# A minibinder against a DUF1540 domain, substitution by substitution

The target is a DUF1540 domain-containing protein from Desulfitobacterium, and the binder is a 79-residue miniprotein. Every structure and binding outcome here comes from computation, not experiment.

Target sequence: MSIQLKCDAVNCVYNRSQLCSAEEIEVQGGQTTGGDNTFCGTFNSKSLGNYVSSMGNMNYSGSLKQMVSSEPVMDPKVHCKAVNCTYNSSEMCHADQVAIRNESSHSPEQTVCETFYPQIS

Starting binder: QYHYNGLPGDPFEEDGKRYLVVIVKSNRPVTVTVDGKEYKPKASKGNKVLYAFPIALDASDDEINKIIKAVVEKYKALQ

The starting binder lays its strands against a largely hydrophobic, helical surface. Binder F12, V21, A43 and L50 cover the target stretch from K46 to M55, while binder L7, V24 and K25 meet target Y60. Binder D10 forms a salt bridge with target K46.

Each design is compared with the reference, the best design so far. Substituted positions always belong to the binder, and the residues they touch to the target.

## N to Y at position 5, F to M at 12, L to F at 50

Binder N5 grazes R16, F12 lies against K46, S47, L48 and Y51, and L50 meets Y51, V52 and M55. The variant is predicted to engage the target far less strongly than the reference does. No reliable pose emerges, so contacts cannot show which substitution is responsible.

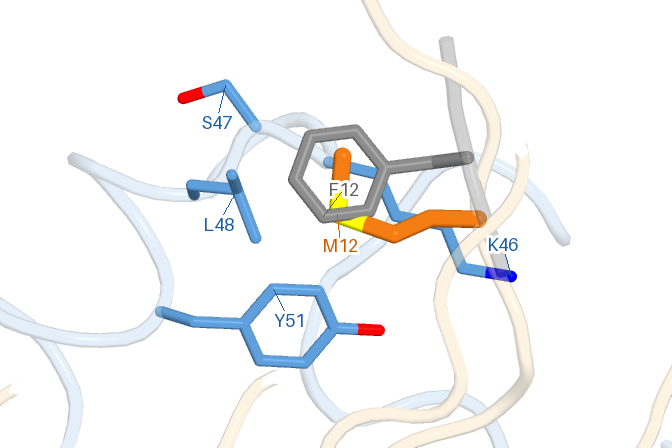
F to M at position 12 beside target K46, S47, L48 and Y51, with the old side chain gray, the new one orange and target residues blue. Dashes in these pictures mark polar contacts in a single prediction; the description keeps to bonds found in a majority of the models.

## Y to F at position 2, E to A at 14, L to N at 50

Binder Y2 has no lasting contact, E14 touches S47 and hydrogen-bonds to the L48 backbone, and L50 covers Y51, V52 and M55. For predicted binding, the combination is detrimental. The pose is again uncertain, but alanine cannot make that side-chain hydrogen bond, and polar asparagine probably suits the hydrophobic patch poorly.

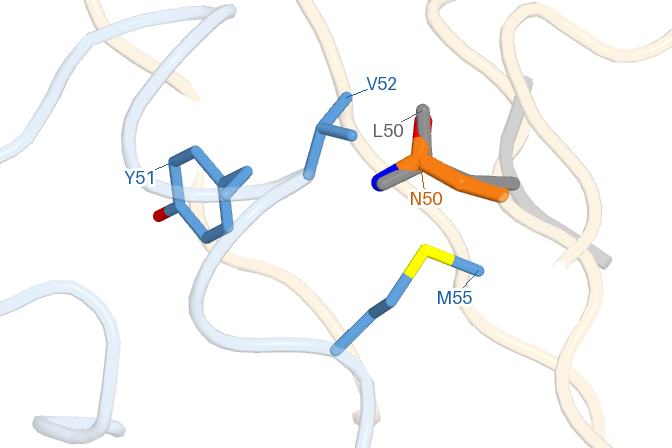
L to N at position 50, with target Y51, V52 and M55.

## E to A at position 14, V to P at 21, L to V at 50

Binder E14 bonds to the L48 backbone, while V21 and L50 both touch Y51. This variant is expected to lose much affinity. Its placement is unresolved, though proline may disrupt the strand and valine has less reach than leucine.

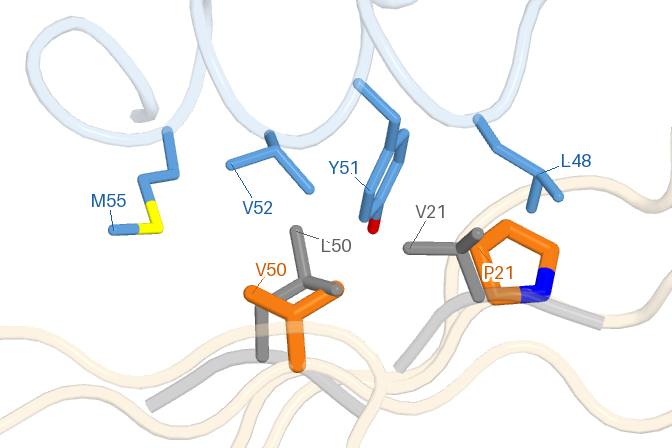
L to V at position 50 and V to P at 21, with target L48, Y51, V52 and M55.

## N to D at position 5, P to Y at 8, K to S at 25

Binder N5 and P8 only brush R16, and K25 rests on Y60. Set against the reference, the variant binds tighter in the model.

The pose shifts. Binder Y8 lies against R16, L64 and V68, hydrogen-bonding to R16 and the V68 backbone. D5 bonds to the G62 backbone, while S25 nearly leaves Y60. Binder H3 and Y4 also join the interface. Tyrosine's broad ring and hydroxyl plausibly suit this mixed polar and hydrophobic site, but the credit cannot be divided. All three substitutions carry forward into a new reference.

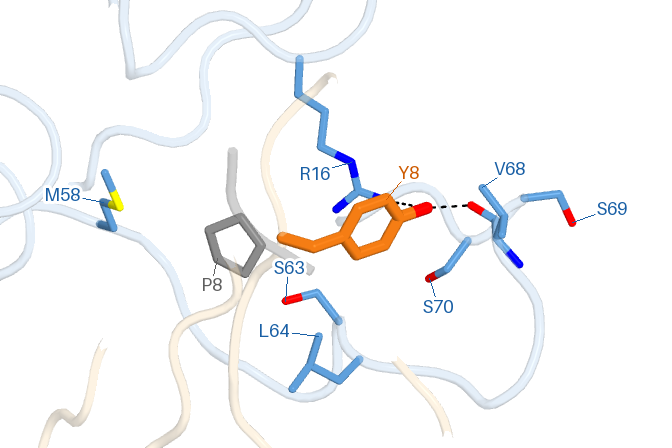
P to Y at position 8, with target residues including R16, L64 and V68.

## Y to E at position 8, D to Q at 10, Y to N at 19

Binder Y8 spans R16, L64 and V68, D10 now touches R16 and bonds to the S17 backbone, and Y19 meets L48. The model estimates that these substitutions diminish binding.

In a shifted pose, E8 forms a salt bridge with R16 and bonds to S63, Q10 bonds to R16, and N19 stays on L48. The new polar contacts may not repay the lost cover of L64 and V68.

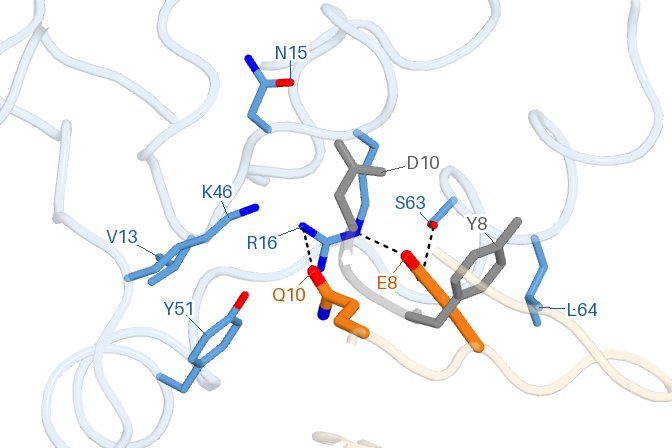
Y to E at position 8 and D to Q at 10, with target residues including R16, S63 and L64.

## G to F at position 9

Binder G9, with no side chain, scarcely reaches Y51. The variant is predicted to engage the target more strongly than the reference does.

The new ring settles against Y51 and M58, probably burying hydrophobic surface that glycine leaves open. The pose shifts, giving up the contacts of binder H3 and Y4 with target K65 and L64. F9 carries forward, and this design becomes the reference.

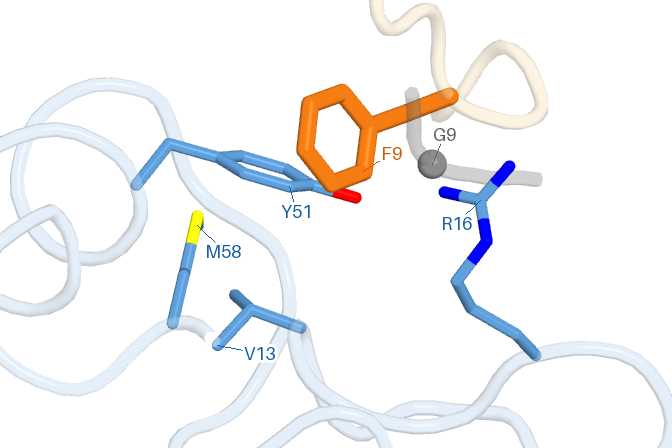
G to F at position 9, with target V13, R16, Y51 and M58.

## L to M at position 7, F to Y at 9, A to L at 52

Binder L7 sits against Y60, S63 and L64, F9 against Y51 and M58, and A52 just reaches L48. As far as modelled binding goes, the set is detrimental.

Binder L52 gains contact with L48, but M7 holds Y60 through a backbone hydrogen bond, and Y9 moves to R16 and M67. Its hydroxyl may fit poorly where phenylalanine sits.

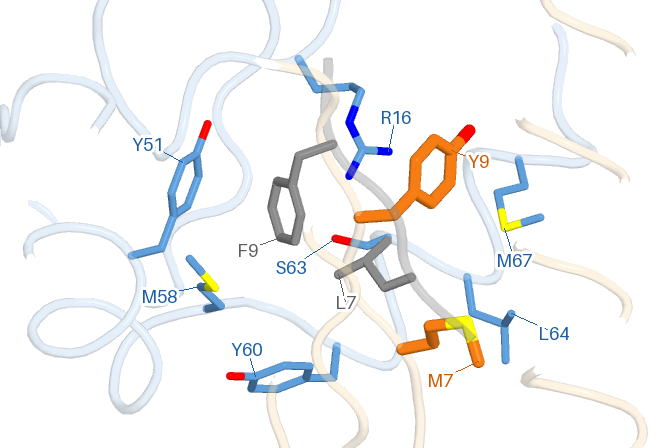
F to Y at position 9 and L to M at 7, with target residues including R16, Y51, M58 and Y60.

## D to Q at position 10, I to V at 23, K to M at 48

In this reference, binder D10 skims K46 and Y51, I23 touches M58 and Y60, and K48 lies along Y60. The variant is expected to lose considerable affinity.

Binder Q10 finds no steady partner, V23 retains only M58, and M48 stays on Y60. Shortening position 23 may loosen the fit, though these modest changes hardly explain so large a drop.

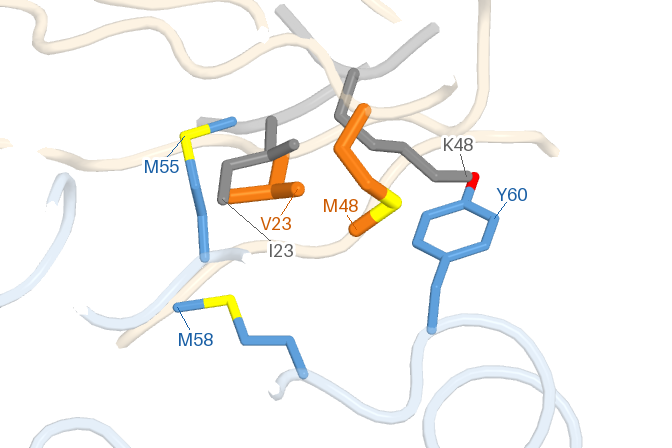
I to V at position 23 and K to M at 48, with target M55, M58 and Y60.

## F to K at position 12

Binder F12 nestles among K46, S47, L48 and Y51. Compared with the reference, the variant binds far more weakly in the model.

Lysine makes only glancing contact, and binder E14 loses its packing against S47. A flexible, positive chain seems a poor replacement for a ring beside target K46.

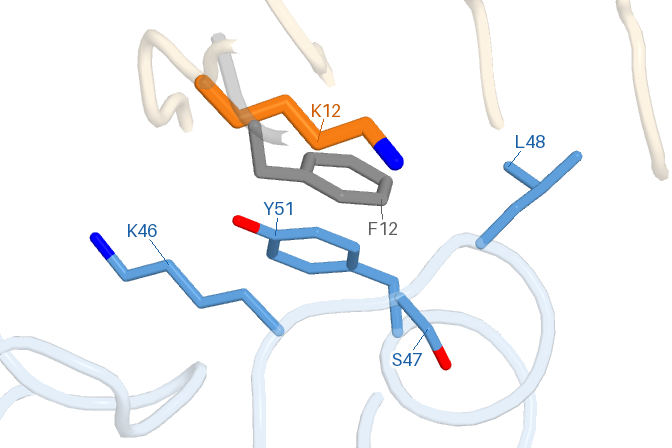
F to K at position 12, with target K46, S47, L48 and Y51.

## F to L at position 12

Here leucine replaces the same ring, which spans K46 to Y51. The model estimates that the substitution greatly diminishes binding.

Binder L12 keeps all the same neighbours, so contact identity does not explain the loss. Hydrophobicity alone appears insufficient, and the size and flat face of phenylalanine probably matter.

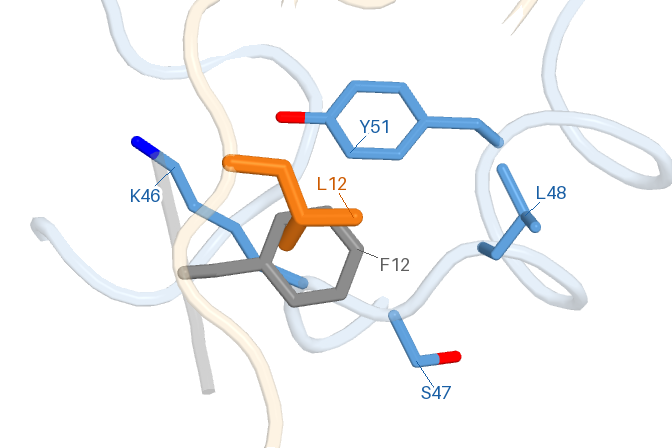
F to L at position 12, with target K46, S47, L48 and Y51.

## L to V at position 7, Y to I at 8, V to T at 21

Binder L7 meets Y60, S63 and L64, and V21 meets Y51. Y8 now touches M67 and bonds to R16 through its own backbone. The variant is predicted to engage the target much less strongly than the reference.

Binder V7 and T21 keep their partners, while I8 keeps the bond but loses M67. Smaller side chains and a hydroxyl at position 21 may together weaken the hydrophobic packing.

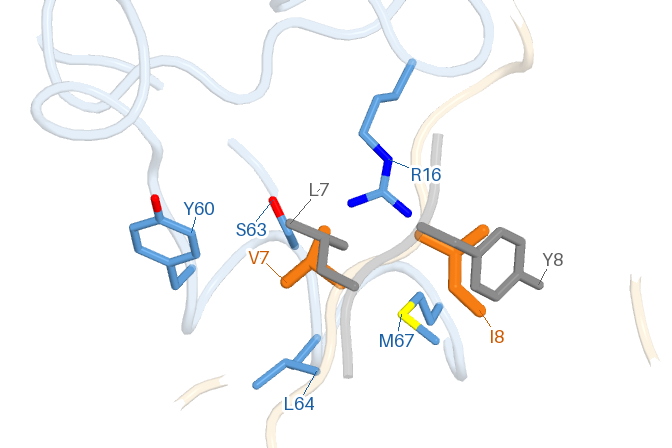
L to V at position 7 and Y to I at 8, with target R16, Y60, S63, L64 and M67.

## F to Y at position 9, F to R at 12, K to Q at 42

Binder F9 and F12 both contact Y51, and K42 touches L48. For predicted binding, the combination is severely detrimental.

Binder Y9 again turns to R16 and M67, R12 retains only Y51, and Q42 stays on L48. Binder A43 and K45 also lose V52 and M55. Replacing both phenylalanines is the likely cause.

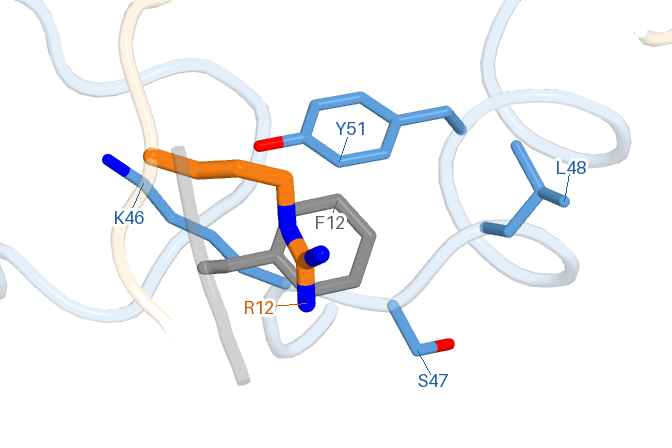
F to R at position 12, with target K46, S47, L48 and Y51.

## L to M at position 7, F to Y at 9, K to L at 45

Binder L7 rests on Y60, S63 and L64, and F9 on Y51 and M58. K45 touches M55 and bonds to the V52 backbone. The variant is expected to lose much of its affinity.

Binder M7 and L45 barely reach their partners, and Y9 once more moves to R16 and M67. Leucine cannot replace lysine's hydrogen bond, which may add to the cost.

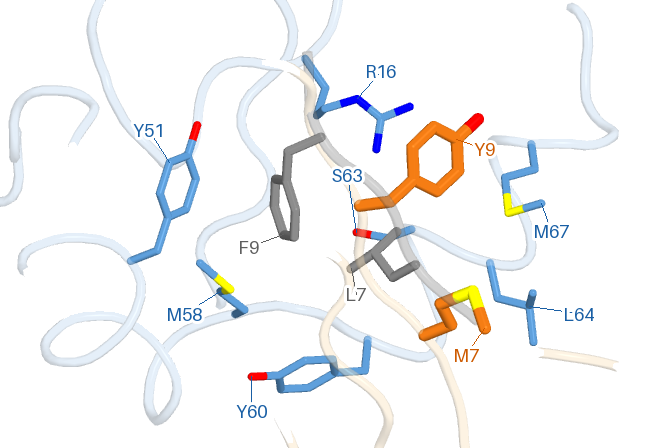
F to Y at position 9 and L to M at 7, with target residues including R16, Y51, M58 and Y60.

## K to N at position 48

Binder K48 lies along target Y60. Against the reference, the variant binds far more weakly in the model.

Asparagine contacts M55 and M58 instead, and the pose shifts, separating binder F12 from K46 and binder I23 from M58. Lysine's long chain probably helps hold the binder in register against Y60.

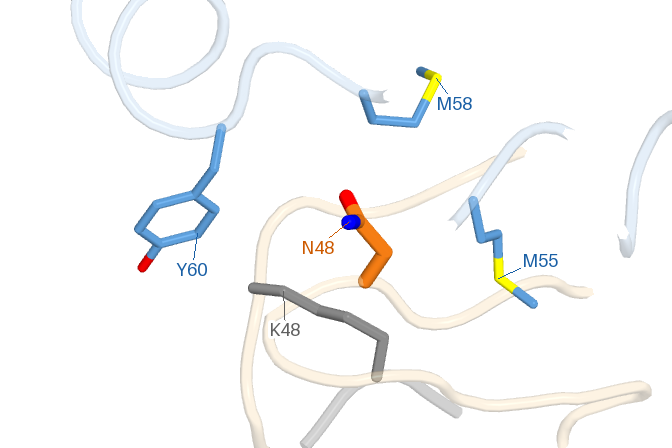
K to N at position 48, with target M55, M58 and Y60.

## L to Y at position 7

Binder L7 fits among Y60, S63 and L64. The model estimates that tyrosine diminishes binding. The ring keeps Y60 but loses S63 and L64, suggesting that it fits this niche less well than branched leucine.

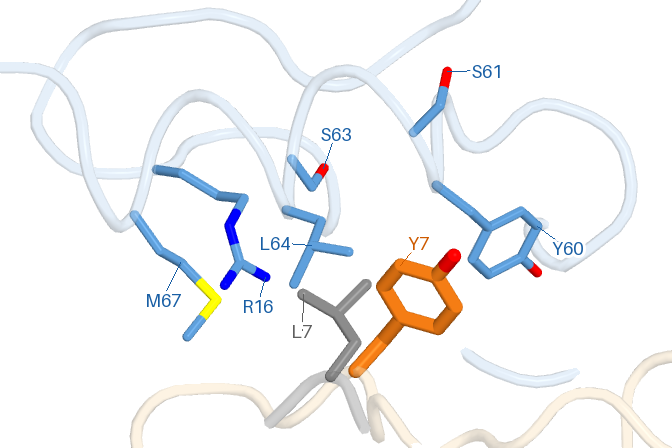
L to Y at position 7, with target residues including Y60, S63 and L64.

## F to E at position 9, I to L at 23, L to M at 50

Binder F9 covers Y51 and M58, I23 meets M58 and Y60, and L50 meets Y51, V52 and M55. The variant is predicted to engage the target far less strongly than the reference.

Binder L23 and M50 keep their partners, and L23 adds M55, but E9 merely brushes R16. Trading the ring for a charge is the likeliest cause, though it is not isolated.

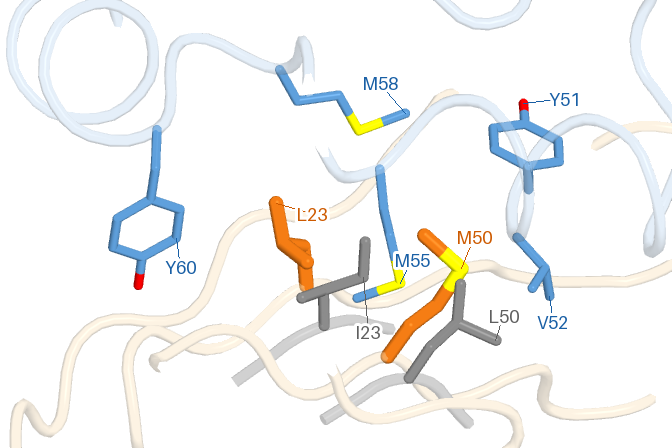
L to M at position 50 and I to L at 23, with target Y51, V52, M55, M58 and Y60.

## D to S at position 10

Binder D10 lightly touches K46 and Y51. For modelled binding, serine is strongly detrimental.

It touches Y51 and gains a hydrogen bond there, so the contacts do not explain the result. Aspartate may provide attraction to nearby K46 or stabilize the binder's loop.

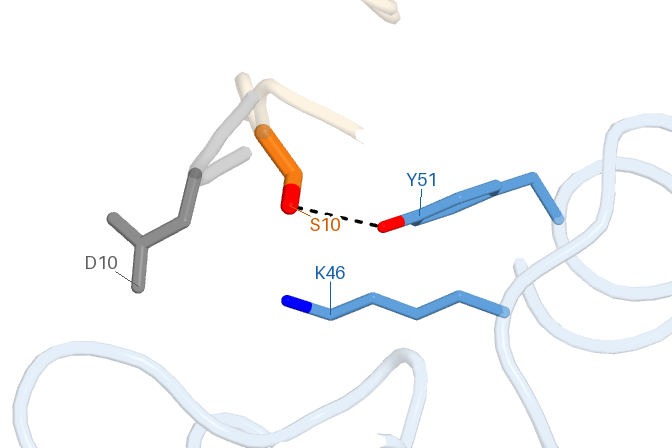
D to S at position 10, with the old binder laid onto the new pose beside target K46 and Y51.

## A to W at position 43

Binder A43 sits against V52. The variant is expected to lose affinity. Tryptophan reaches both V52 and M55, but the pose shifts and binder K45 loses M55. The bulky ring probably displaces an existing fit.

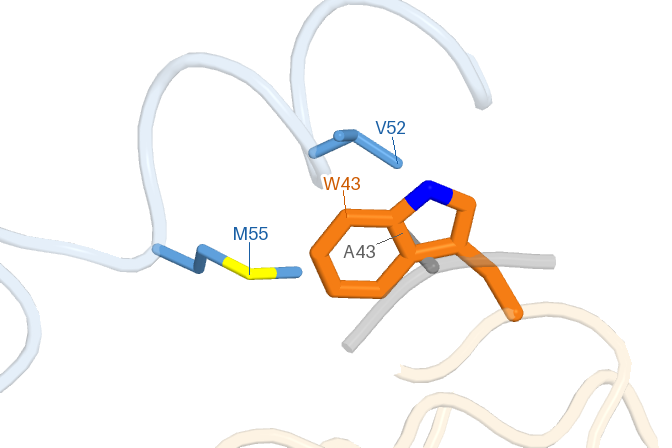
A to W at position 43, with target V52 and M55.

## What the target wants from a binder

The best design combines N to D at position 5, P to Y at 8, G to F at 9 and K to S at 25. It is predicted to bind far better than the start, with a confidently modelled interface.

Final binder: QYHYDGLYFDPFEEDGKRYLVVIVSSNRPVTVTVDGKEYKPKASKGNKVLYAFPIALDASDDEINKIIKAVVEKYKALQ

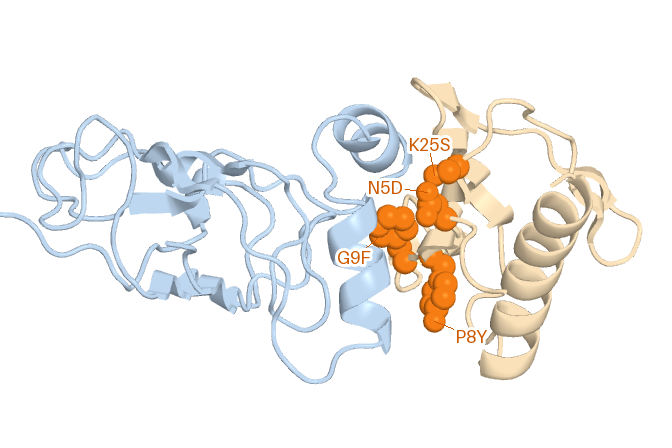
The final complex, with the target pale blue, the binder pale orange and side chains that differ from the start as orange spheres.

The predictions favor phenylalanine at binder positions 9 and 12, both against target Y51, with F9 extending to M58 and F12 to L48. They also favor leucine at 7 among target Y60, S63 and L64, a long lysine at 48 against Y60, a small residue at 43 against V52, and aspartate over serine at 10.

Evidence from combined substitutions is less direct. It supports tyrosine at binder position 8 near target R16 and M67, hydrophobic V21, I23 and L50 across the target surface from Y51 to Y60, and binder E14 and K45 as hydrogen-bond partners for the target backbone.

The predictions disfavor charges or leucine in place of the binder's phenylalanine at 12, and bulky rings at 7 and 43. Every design with tyrosine or glutamate at 9 also falls short of its reference. In these models, an added polar contact is no reason to give up a well-fitted hydrophobic one.